# Mutating an antibody Fv against ATP synthase subunit delta

The target is ATP synthase subunit delta: MSEFITVARPYAKAAFDFAVEHQSVERWQDMLAFAAEVTKNEQMAELLSGALAPETLAESFIAVCGEQLDENGQNLIRVMAENGRLNALPDVLEQFIHLRAVSEATAEVDVISAAALSEQQLAKISAAMEKRLSRKS

The starting Fv, with heavy and light chains each numbered sequentially: VH: QVQLVQSGAEVKKPGASVKVSCKASGYTFTKSIINWMRQAPGQGLEWMGWILVLTGFTTYADKFQGRVTFTLDTSISTAYMELSRLRSDDTAVYYCARRLKYGTSPLDYWGQGTLVTVSS VL: DVVMTQSPLSLPVTLGQPASISCRSSQSLLLVNGKSALHWYLQKPGQSPQLLIYLASKRASGVPDRFSGSGSGTDFTLKISRVEAEDVGVYYCMQNSQKPATFGQGTKLEIK

Co-folded model of the target and the binder:
Amino acid sequence: MSEFITVARPYAKAAFDFAVEHQSVERWQDMLAFAAEVTKNEQMAELLSGALAPETLAESFIAVCGEQLDENGQNLIRVMAENGRLNALPDVLEQFIHLRAVSEATAEVDVISAAALSEQQLAKISAAMEKRLSRKS
Amino acid sequence: QVQLVQSGAEVKKPGASVKVSCKASGYTFTKSIINWMRQAPGQGLEWMGWILVLTGFTTYADKFQGRVTFTLDTSISTAYMELSRLRSDDTAVYYCARRLKYGTSPLDYWGQGTLVTVSS
Amino acid sequence: DVVMTQSPLSLPVTLGQPASISCRSSQSLLLVNGKSALHWYLQKPGQSPQLLIYLASKRASGVPDRFSGSGSGTDFTLKISRVEAEDVGVYYCMQNSQKPATFGQGTKLEIK
């Protein structure tokens, strides 16, 4: 089992709960799919494996994504970079798709996370996603 | 005063390469994205790509992929654009311009332009 | 590629009269945050382009308030309320919402 799958579950759960609350599940899946592809880009993969400060890495990643991330998507990237988890984005996408599939397939099934989310991890992700970080130029 | 100063005009033969410099001053160079554009005589503007100064990450327009290379020398706050295998239709004024914020911010300061003439 | 179409391509104007330039994109420039990634530049004779309007409607620093931008999505307009001699040049719209960034063909504003 991939080490990244276990790390990815809290981020996927937080992103999914936020997306459901804000009626933006389709948009979030599109953002996560794009971000996951960016981790596979040769130049980005080199940066992710290097020793860049988390803040520098996040801003480079966000610059590459451009308009494919809204402010909330950018906040997720910053939180994941701060925790050294950007390499887990493909697994976050996979877990997000799984949560979506479970939610849509049955009306009586509660959303079941494969791993318990820590209250702290969920709160950090939720807070970061609501914080405004982008500035108009 | 933010300023982008480019190298002087160049005359090249087909098949050669050209390297244009763009020296930045008056702001923190590493907080910018340098875009490159060109303008053929009597024509409009064409975007060639950009380089993120902070990390050296590059994006090239598909039309120029494989012929253009963007590089940096951060010790002298300078960006470079090199275009190889020049053709007569590469004759144009080449511009650098900066963008400070990531995303869709505008190109707020432009260099003065560098004329590159490719003649057989 | 997103095609940017400007109209008119030539705009002779009498000093002191209003001028209006249209820019239409082949795809929506609307961002998720509700703004449009559309910018306007003026290239005066013999000079490099200079920023006038960004994000469809915001004036760049030092740009007179006789310049205004409007529109959203695919249809955008630059207006000059009273044309002055220093406004002569070629006006370009530009989008940077999608790679490659693209410019309109330009509108040449001249004084009659």
């Amino acid at each position: 089992m991939s080490e990244f799958i276990t790390v990815a579950r809290p981020y996927a759960k937080a992103a999914f709960d936020f997306a459901v609350e804000h009626q933006s599940v389709e948009r979030w899946q599109d953002m996560l799919a794009f971000a996951a592809e960016v981790t596979k880009n040769e130049q980005m993969a080199e940066l992710l494996s290097g020793a860049l400060a988390p803040e520098t890495l996040a801003e480079s990643f966000i610059a590459v994504c451009g308009e494919q991330l809204d402010e909330n998507g950018q906040n997720l990237i910053r939180v994941m970079a701060e925790n050294g988890r950007l390499n887990a984005l493909p697994d976050v996408l996979e877990q997000f798709i799984h949560l979506r599939a479970v939610s849509e397939a049955t009306a009586e099934v509660d959303v079941i996370s494969a791993a318990a989310l820590s209250e702290q991890q969920l709160a950090k992700i939720s807070a970061a996603m609501e914080k405004r970080l982008s500035r108009k130029s | 005063q933010v300023q982008l100063v480019q190298s002087g005009a160049e005359v090249k033969k087909p098949g050669a390469s050209v390297k244009v410099s763009c020296k930045a001053s008056g702001y923190t160079f590493t907080k910018s994205i340098i875009n490159w554009m060109r303008q053929a005589p009597g024509q409009g503007l064409e975007w060639m790509g950009w380089i993120l100064v902070l990390t050296g990450f590059t994006t090239y327009a598909d039309k120029f992929q494989g012929r253009v290379t963007f590089t940096l020398d951060t010790s002298i706050s300078t960006a470079y654009m090199e275009l190889s295998r020049l053709r007569s239709d590469d004759t144009a004024v080449y511009y650098c311009a900066r963008r400070l914020k990531y995303g869709t911010s505008p190109l707020d300061y432009w260099g003065q332009g560098t004329l590159v003439t490719v003649s057989s | 590629d997103v095609v940017m179409t400007q109209s008119p391509l030539s705009l002779p104007v009498t000093l002191g009269q209003p001028a209006s330039i249209s820019c239409r994109s082949s795809q929506s420039l609307l961002l998720v945050n509700g703004k449009s990634a559309l910018h306007w530049y003026l290239q005066k004779p013999g000079q490099s382009p200079q920023l006038l309007i960004y994000l469809a409607s915001k004036r760049a620093s030092g740009v007179p308030d006789r310049f205004s931008g409007s529109g959203s999505g695919t249809d955008f307009t630059l207006k000059i309320s009273r044309v002055e001699a220093e406004d002569v040049g070629v006006y370009y719209c530009m989008q940077n919402s999608q790679k490659p960034a693209t410019f309109g063909q330009g509108t040449k504003l001249e004084i009659k």

Every structure and binding effect here is a computed estimate, presumably reasonable but never measured.

## Heavy leucine 54 to glutamine, light lysine 35 to tyrosine

Heavy Leu54 rests against target Thr56, while light Lys35 has no stable contact. Which way does binding move when they become glutamine and tyrosine?

Sharply downward, the prediction says, and the variant cannot be placed reliably on the target. Glutamine may be too polar to replace leucine's packing, but either mutation could be responsible.

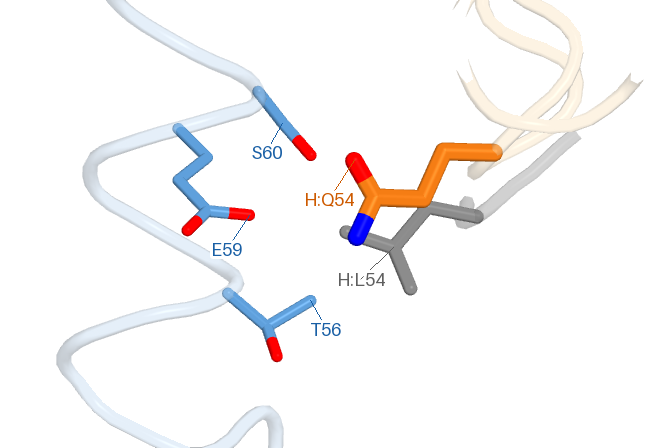
Heavy leucine 54 (gray) to glutamine (orange), with target Thr56, Glu59 and Ser60 (blue). In every panel, a dashed line is a polar contact in that particular model; the text goes by what most predictions agree on, which may be fewer bonds.

## Heavy threonine 58 to arginine, heavy serine 105 to arginine

Heavy Thr58 hydrogen-bonds to target Gln43 through both backbone and side chain, and heavy Ser105 has no regular partner. Could two arginines weaken the interaction?

Unlikely; predicted binding stays similar, and neither is kept. Heavy Arg58 retains the backbone bond, while heavy Arg105 finds nothing to hold. The threonine hydroxyl seems dispensable.

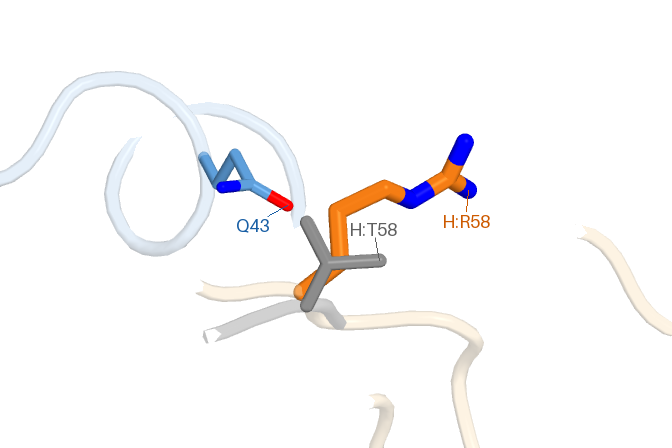
Heavy threonine 58 to arginine, beside target Gln43.

## Heavy tryptophan 50 to valine, light lysine 35 to glutamate

Heavy Trp50 only grazes target Ala63 and Val64, and light Lys35 makes no lasting contact. Is it worth shrinking one and reversing the other's charge?

Probably not; binding is predicted to fall steeply, with no dependable pose. The large ring may support the binding loops, or the glutamate may be repelled by this acidic target surface.

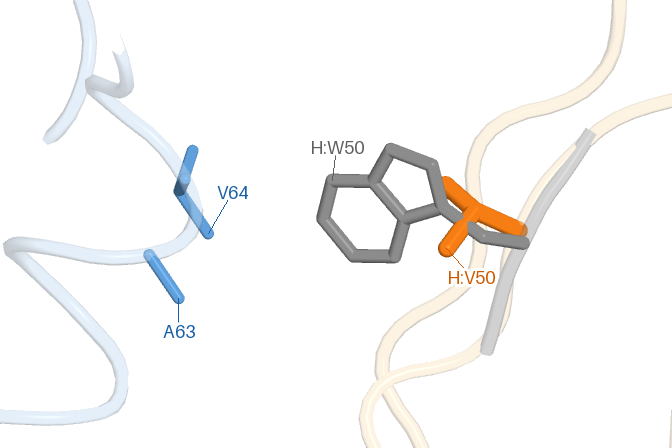
Heavy tryptophan 50 to valine, overlaid on the earlier pose near target Ala63 and Val64.

## Heavy threonine 55 to valine, light valine 32 to alanine

Heavy Thr55 lies against target Leu47 and Ser60, hydrogen-bonding to the latter. Light Val32 touches target Arg27 and Asp70. Is the variant with valine and alanine worse at binding than the working design?

No, it is predicted to be better, and both mutations carry forward. Heavy Val55 gives up the hydrogen bond but keeps the packing, where a methyl plausibly suits the neighbouring leucine. Light Ala32 touches target Arg27, Met31 and Leu69 and bonds to Arg27 through its backbone, perhaps because the loop can settle closer. Either mutation could supply the gain.

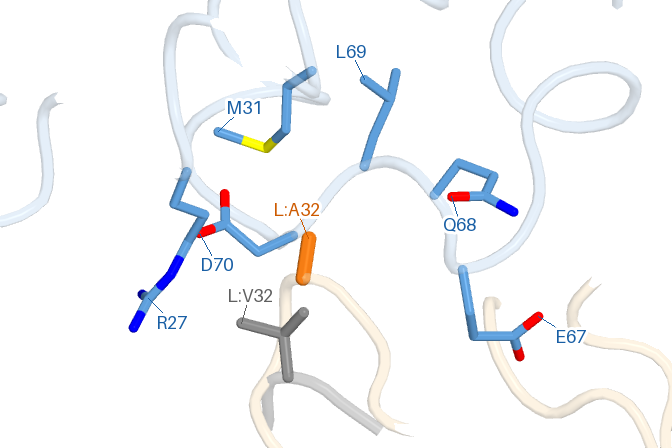
Light valine 32 to alanine, among target Arg27, Met31, Leu69 and Asp70.

## Heavy threonine 104 to asparagine, light alanine 32 to tryptophan

The backbone of heavy Thr104 bonds to target Glu67, and light Ala32 sits against target Arg27, Met31 and Leu69. Should we expect asparagine and tryptophan to boost binding?

No, expect little change; the working design stands. Heavy Asn104 merely touches target Glu67. Light Trp32 trades alanine's contacts for bonds to the target backbone at Glu67 and Leu69 and packing against Glu67 and Asp70. Heavy Trp50 loses contact with target Val64. Gains and losses may cancel.

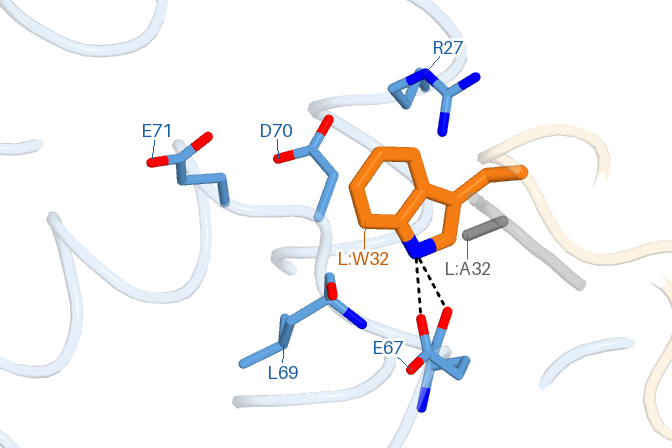
Light alanine 32 to tryptophan near target Glu67, Leu69 and Asp70, with the old binder overlaid on the new pose.

## Heavy phenylalanine 57 to tyrosine, heavy glycine 103 to threonine

Heavy Phe57 nestles among target Asn41, Gln43, Met44 and Val64, while heavy Gly103 just brushes target Glu67. Do tyrosine and threonine push affinity up or down?

Up, by prediction, and both join the working design. Heavy Tyr57 keeps the ring's packing and adds a hydrogen bond to target Asn41. Heavy Thr103 bonds to the target backbone at Ala63 and Val64, and may also stiffen a loop that glycine leaves flexible. Light Ala32 gains a backbone bond with target Glu67 and contact with Asp70. The two mutations' shares cannot be separated here.

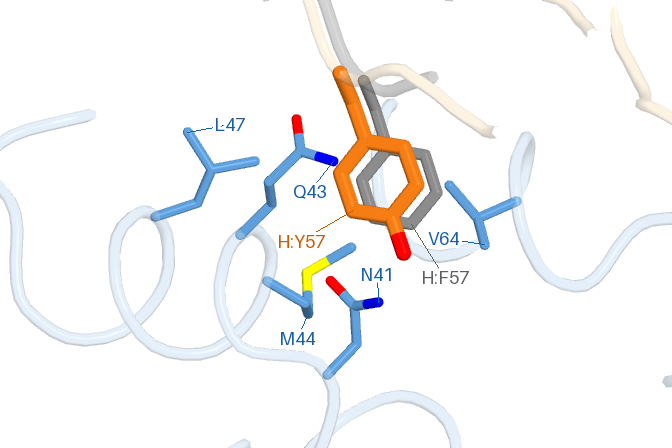
Heavy phenylalanine 57 to tyrosine, among target Asn41, Gln43, Met44 and Val64.

## Heavy arginine 99 to serine, light asparagine 33 to aspartate

Heavy Arg99 has no consistent target contact, whereas light Asn33 hydrogen-bonds to target Glu67. Where does binding go with serine and aspartate?

Far downward in the prediction, with no convincing pose. Aspartate replaces a hydrogen-bond donor with a negative charge beside a glutamate, which probably repels it. Losing the arginine could also disturb the heavy loop's shape.

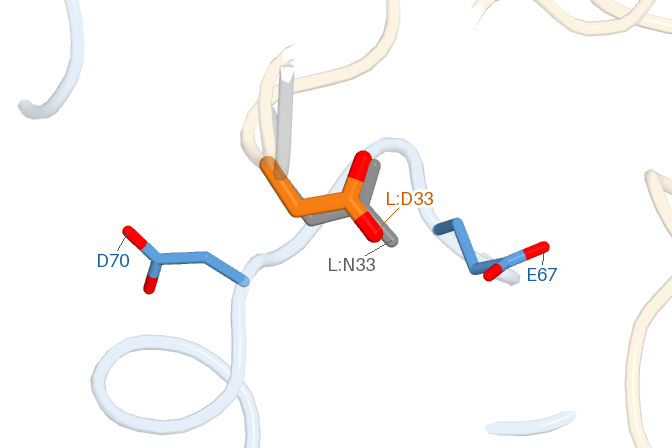
Light asparagine 33 to aspartate, overlaid on the earlier pose near target Glu67 and Asp70.

## Heavy tyrosine 57 to phenylalanine, light glutamine 98 to lysine

Heavy Tyr57 offers its hydroxyl to target Asn41, and light Gln98 scarcely reaches target Gln68. Could phenylalanine and lysine weaken the interaction?

Unlikely; modelled binding is comparable, and the working design is unchanged. Heavy Phe57 loses the hydrogen bond but preserves the packing, and light Lys98 has no stable partner. The ring appears to matter more than its hydroxyl, hinting that heavy Thr103 contributes to the earlier gain.

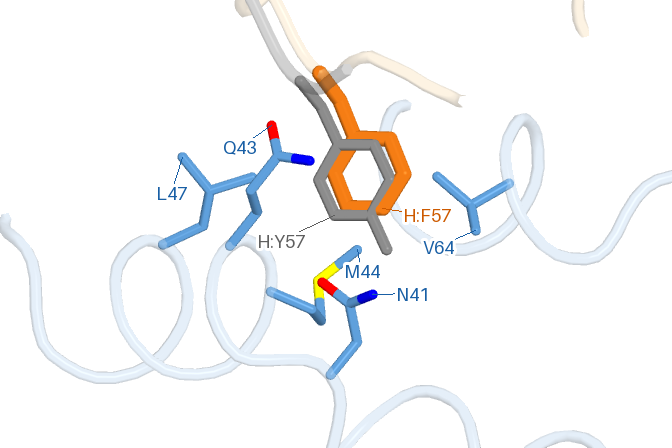
Heavy tyrosine 57 to phenylalanine, among target Asn41, Gln43, Met44 and Val64.

## Heavy tyrosine 102 to tryptophan, heavy threonine 103 to valine

Heavy Tyr102 lies against target Ile62, Gly66, Glu67 and Gln74, hydrogen-bonding to the last. Heavy Thr103 holds the target backbone at Ala63 and Val64. Are tryptophan and valine worth trying?

Probably not; predicted binding drops greatly, and no trustworthy pose emerges. Both hydroxyls disappear, and the larger ring may not fit, so polar bonding and shape could each suffer.

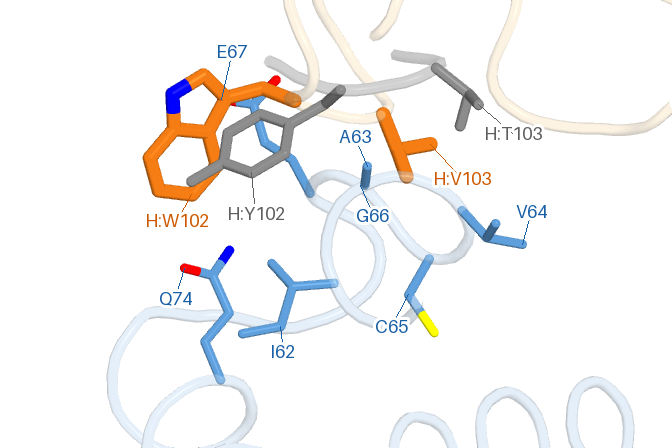
Heavy tyrosine 102 to tryptophan and threonine 103 to valine, overlaid on the earlier pose near target Ile62 through Glu67 and Gln74.

## Light glycine 34 to aspartate, light leucine 55 to asparagine

Light Gly34 has no settled contact, and light Leu55 only skims target Glu67. Does the variant with aspartate and asparagine bind worse than the working design?

No, it is predicted to bind better, and both mutations are kept. Light Asp34 forms a salt bridge with target Arg27, while light Asn55 holds nothing steadily. Light Ala32 regains its backbone bond to target Arg27, and light Lys35 now forms a salt bridge with target Glu67. Charge pairing is the likely explanation, though the aspartate is not tested alone.

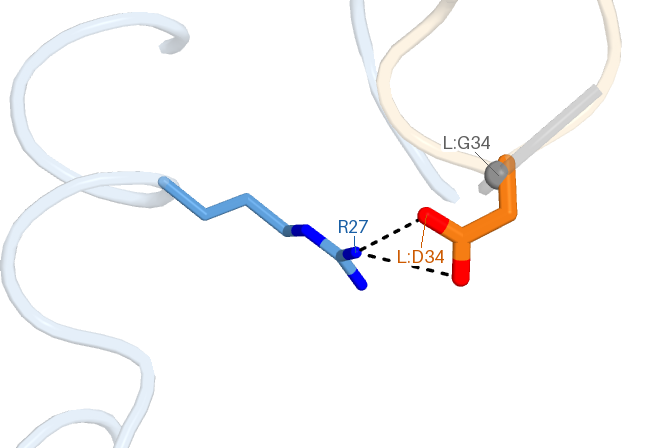
Light glycine 34 to aspartate, beside target Arg27.

## Heavy threonine 103 to serine, heavy serine 105 to threonine

Heavy Thr103 bonds to the target backbone and leans on target Val64, while heavy Ser105 grazes target Glu67. Should swapping them boost binding?

No, expect a decline. Heavy Ser103 only brushes target Glu67, and heavy Thr105 has no lasting contact. Heavy Tyr102 loses its contacts with target Gly66 and Glu67 and its bond to Gln74. It instead touches target Glu59, which also forms a salt bridge with heavy Lys101. A hydroxyl alone seems insufficient at heavy 103; threonine's methyl may help seat the loop.

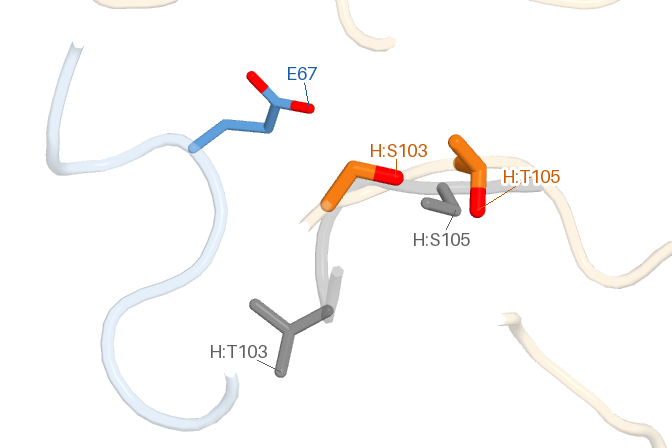
Heavy threonine 103 to serine and serine 105 to threonine near target Glu67, with the old binder overlaid on the new pose.

## Heavy leucine 52 to asparagine, light serine 97 to methionine

Heavy Leu52 covers target Ser60 and Ala63, and the backbone of light Ser97 bonds to target Gln68. Would you say asparagine and methionine send affinity up or down?

Far down, as computed, with no reliable placement. Asparagine may cover that helix face poorly, and methionine may crowd the light chain's backbone bond.

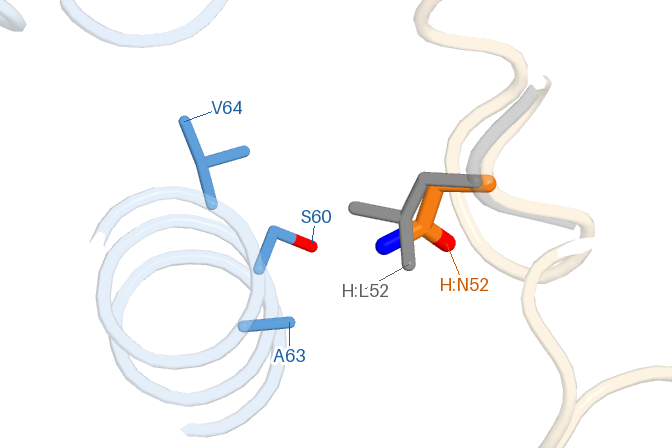
Heavy leucine 52 to asparagine, overlaid on the earlier pose near target Ser60, Ala63 and Val64.

## Heavy tyrosine 57 to leucine, heavy threonine 104 to proline

Heavy Tyr57 spans target Asn41, Gln43, Met44 and Val64. Heavy Thr104 now bonds to both backbone and side chain of target Glu67. Which direction does binding take with leucine and proline?

Steeply downward, by prediction, leaving the pose uncertain. Leucine lacks the broad aromatic face, while proline cannot donate hydrogen bonds and constrains the backbone. Either could explain the loss.

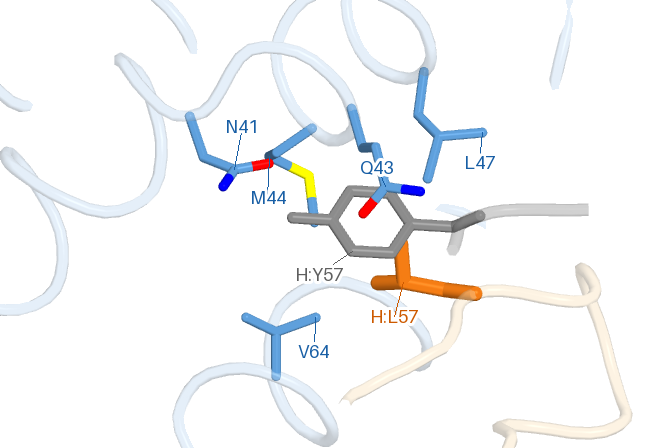
Heavy tyrosine 57 to leucine, among target Asn41, Gln43, Met44 and Val64.

## Heavy tyrosine 57 to phenylalanine, light alanine 32 to serine

Heavy Tyr57 bonds to target Asn41. Light Ala32 fits against target Met31, Gln68, Leu69 and Asp70, with backbone bonds to Arg27 and Glu67. Could phenylalanine and serine weaken the interaction?

Yes, weaker binding is predicted. Heavy Phe57 again loses its hydrogen bond. Light Ser32 keeps the backbone bonds and adds a bond to target Gln68's backbone, but loses Asp70. Since phenylalanine is tolerated in an earlier variant, suspicion falls on serine, whose hydroxyl may be costly to bury.

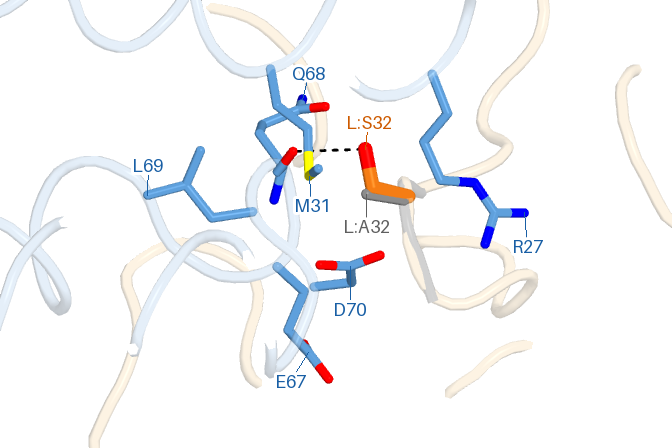
Light alanine 32 to serine, among target Arg27, Met31 and Glu67 through Asp70.

## Light alanine 32 to tryptophan, light aspartate 34 to glutamine

Light Ala32 sits between target Met31 and the loop around target Leu69, and light Asp34 pairs with target Arg27. Are tryptophan and glutamine worthwhile?

Probably not; a large fall in binding is predicted. Light Trp32 touches target Arg27, Glu67, Leu69 and Asp70 and bonds to the target backbone, but light Gln34 loses the salt bridge. Heavy Thr103 also loses its bonds to target Ala63 and Val64. The earlier tryptophan variant holds level, so bulk alone is a poor explanation; the lost charge pair and heavy-loop bonds may matter more.

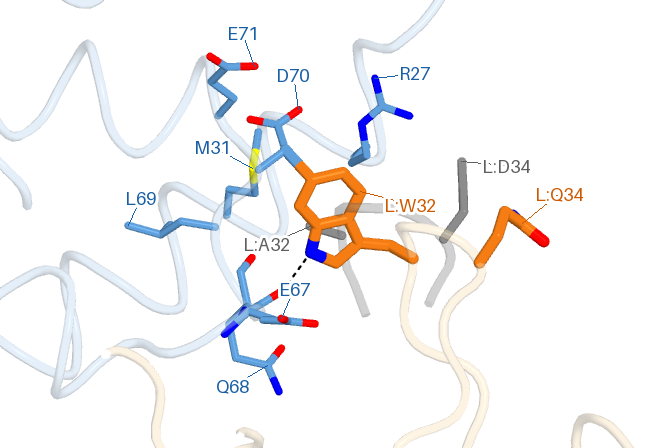
Light alanine 32 to tryptophan and aspartate 34 to glutamine, near target Arg27, Met31 and Glu67 through Glu71.

## What the predictions favor

The best design overall is: VH: QVQLVQSGAEVKKPGASVKVSCKASGYTFTKSIINWMRQAPGQGLEWMGWILVLVGYTTYADKFQGRVTFTLDTSISTAYMELSRLRSDDTAVYYCARRLKYTTSPLDYWGQGTLVTVSS VL: DVVMTQSPLSLPVTLGQPASISCRSSQSLLLANDKSALHWYLQKPGQSPQLLIYNASKRASGVPDRFSGSGSGTDFTLKISRVEAEDVGVYYCMQNSQKPATFGQGTKLEIK

It carries heavy Val55, Tyr57 and Thr103 with light Ala32, Asp34 and Asn55. It is predicted to bind far better than the start, through a confidently modelled interface.

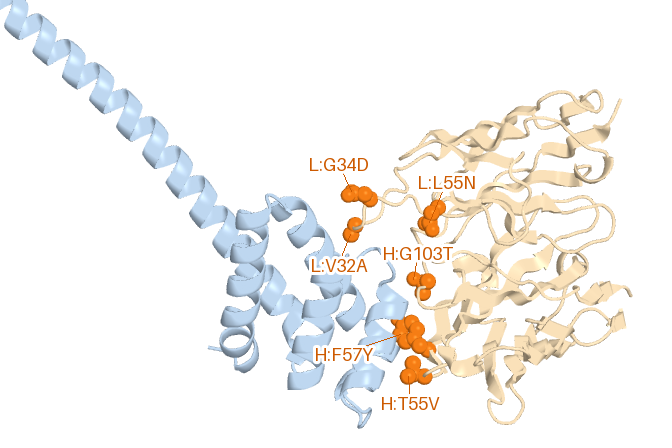
The final complex, with the target pale blue, the binder pale orange and the mutated side chains as orange spheres.

Against the target surface around Met44, Leu47, Ser60 and Val64, the predictions favor nonpolar side chains at heavy 52, 54 and 55 and an aromatic ring at heavy 57. Heavy Tyr102, Thr103 and Thr104 supply hydrogen bonds to target Gln74, the Ala63 and Val64 backbone, and Glu67, respectively.

On the light chain, they favor compact alanine at 32, a hydrogen-bond donor at 33 and a positive charge at 35 facing target Glu67, and a negative charge at 34 facing target Arg27.

Because the mutations come in pairs, the warnings are inferences. The predictions discourage polar replacements for the heavy leucines, loss of the ring at heavy 57, changes to heavy 102 through 104, and acids beside target Glu67. They also suggest caution with heavy Trp50 and Arg99, which hardly meet the target but may support the loops that do.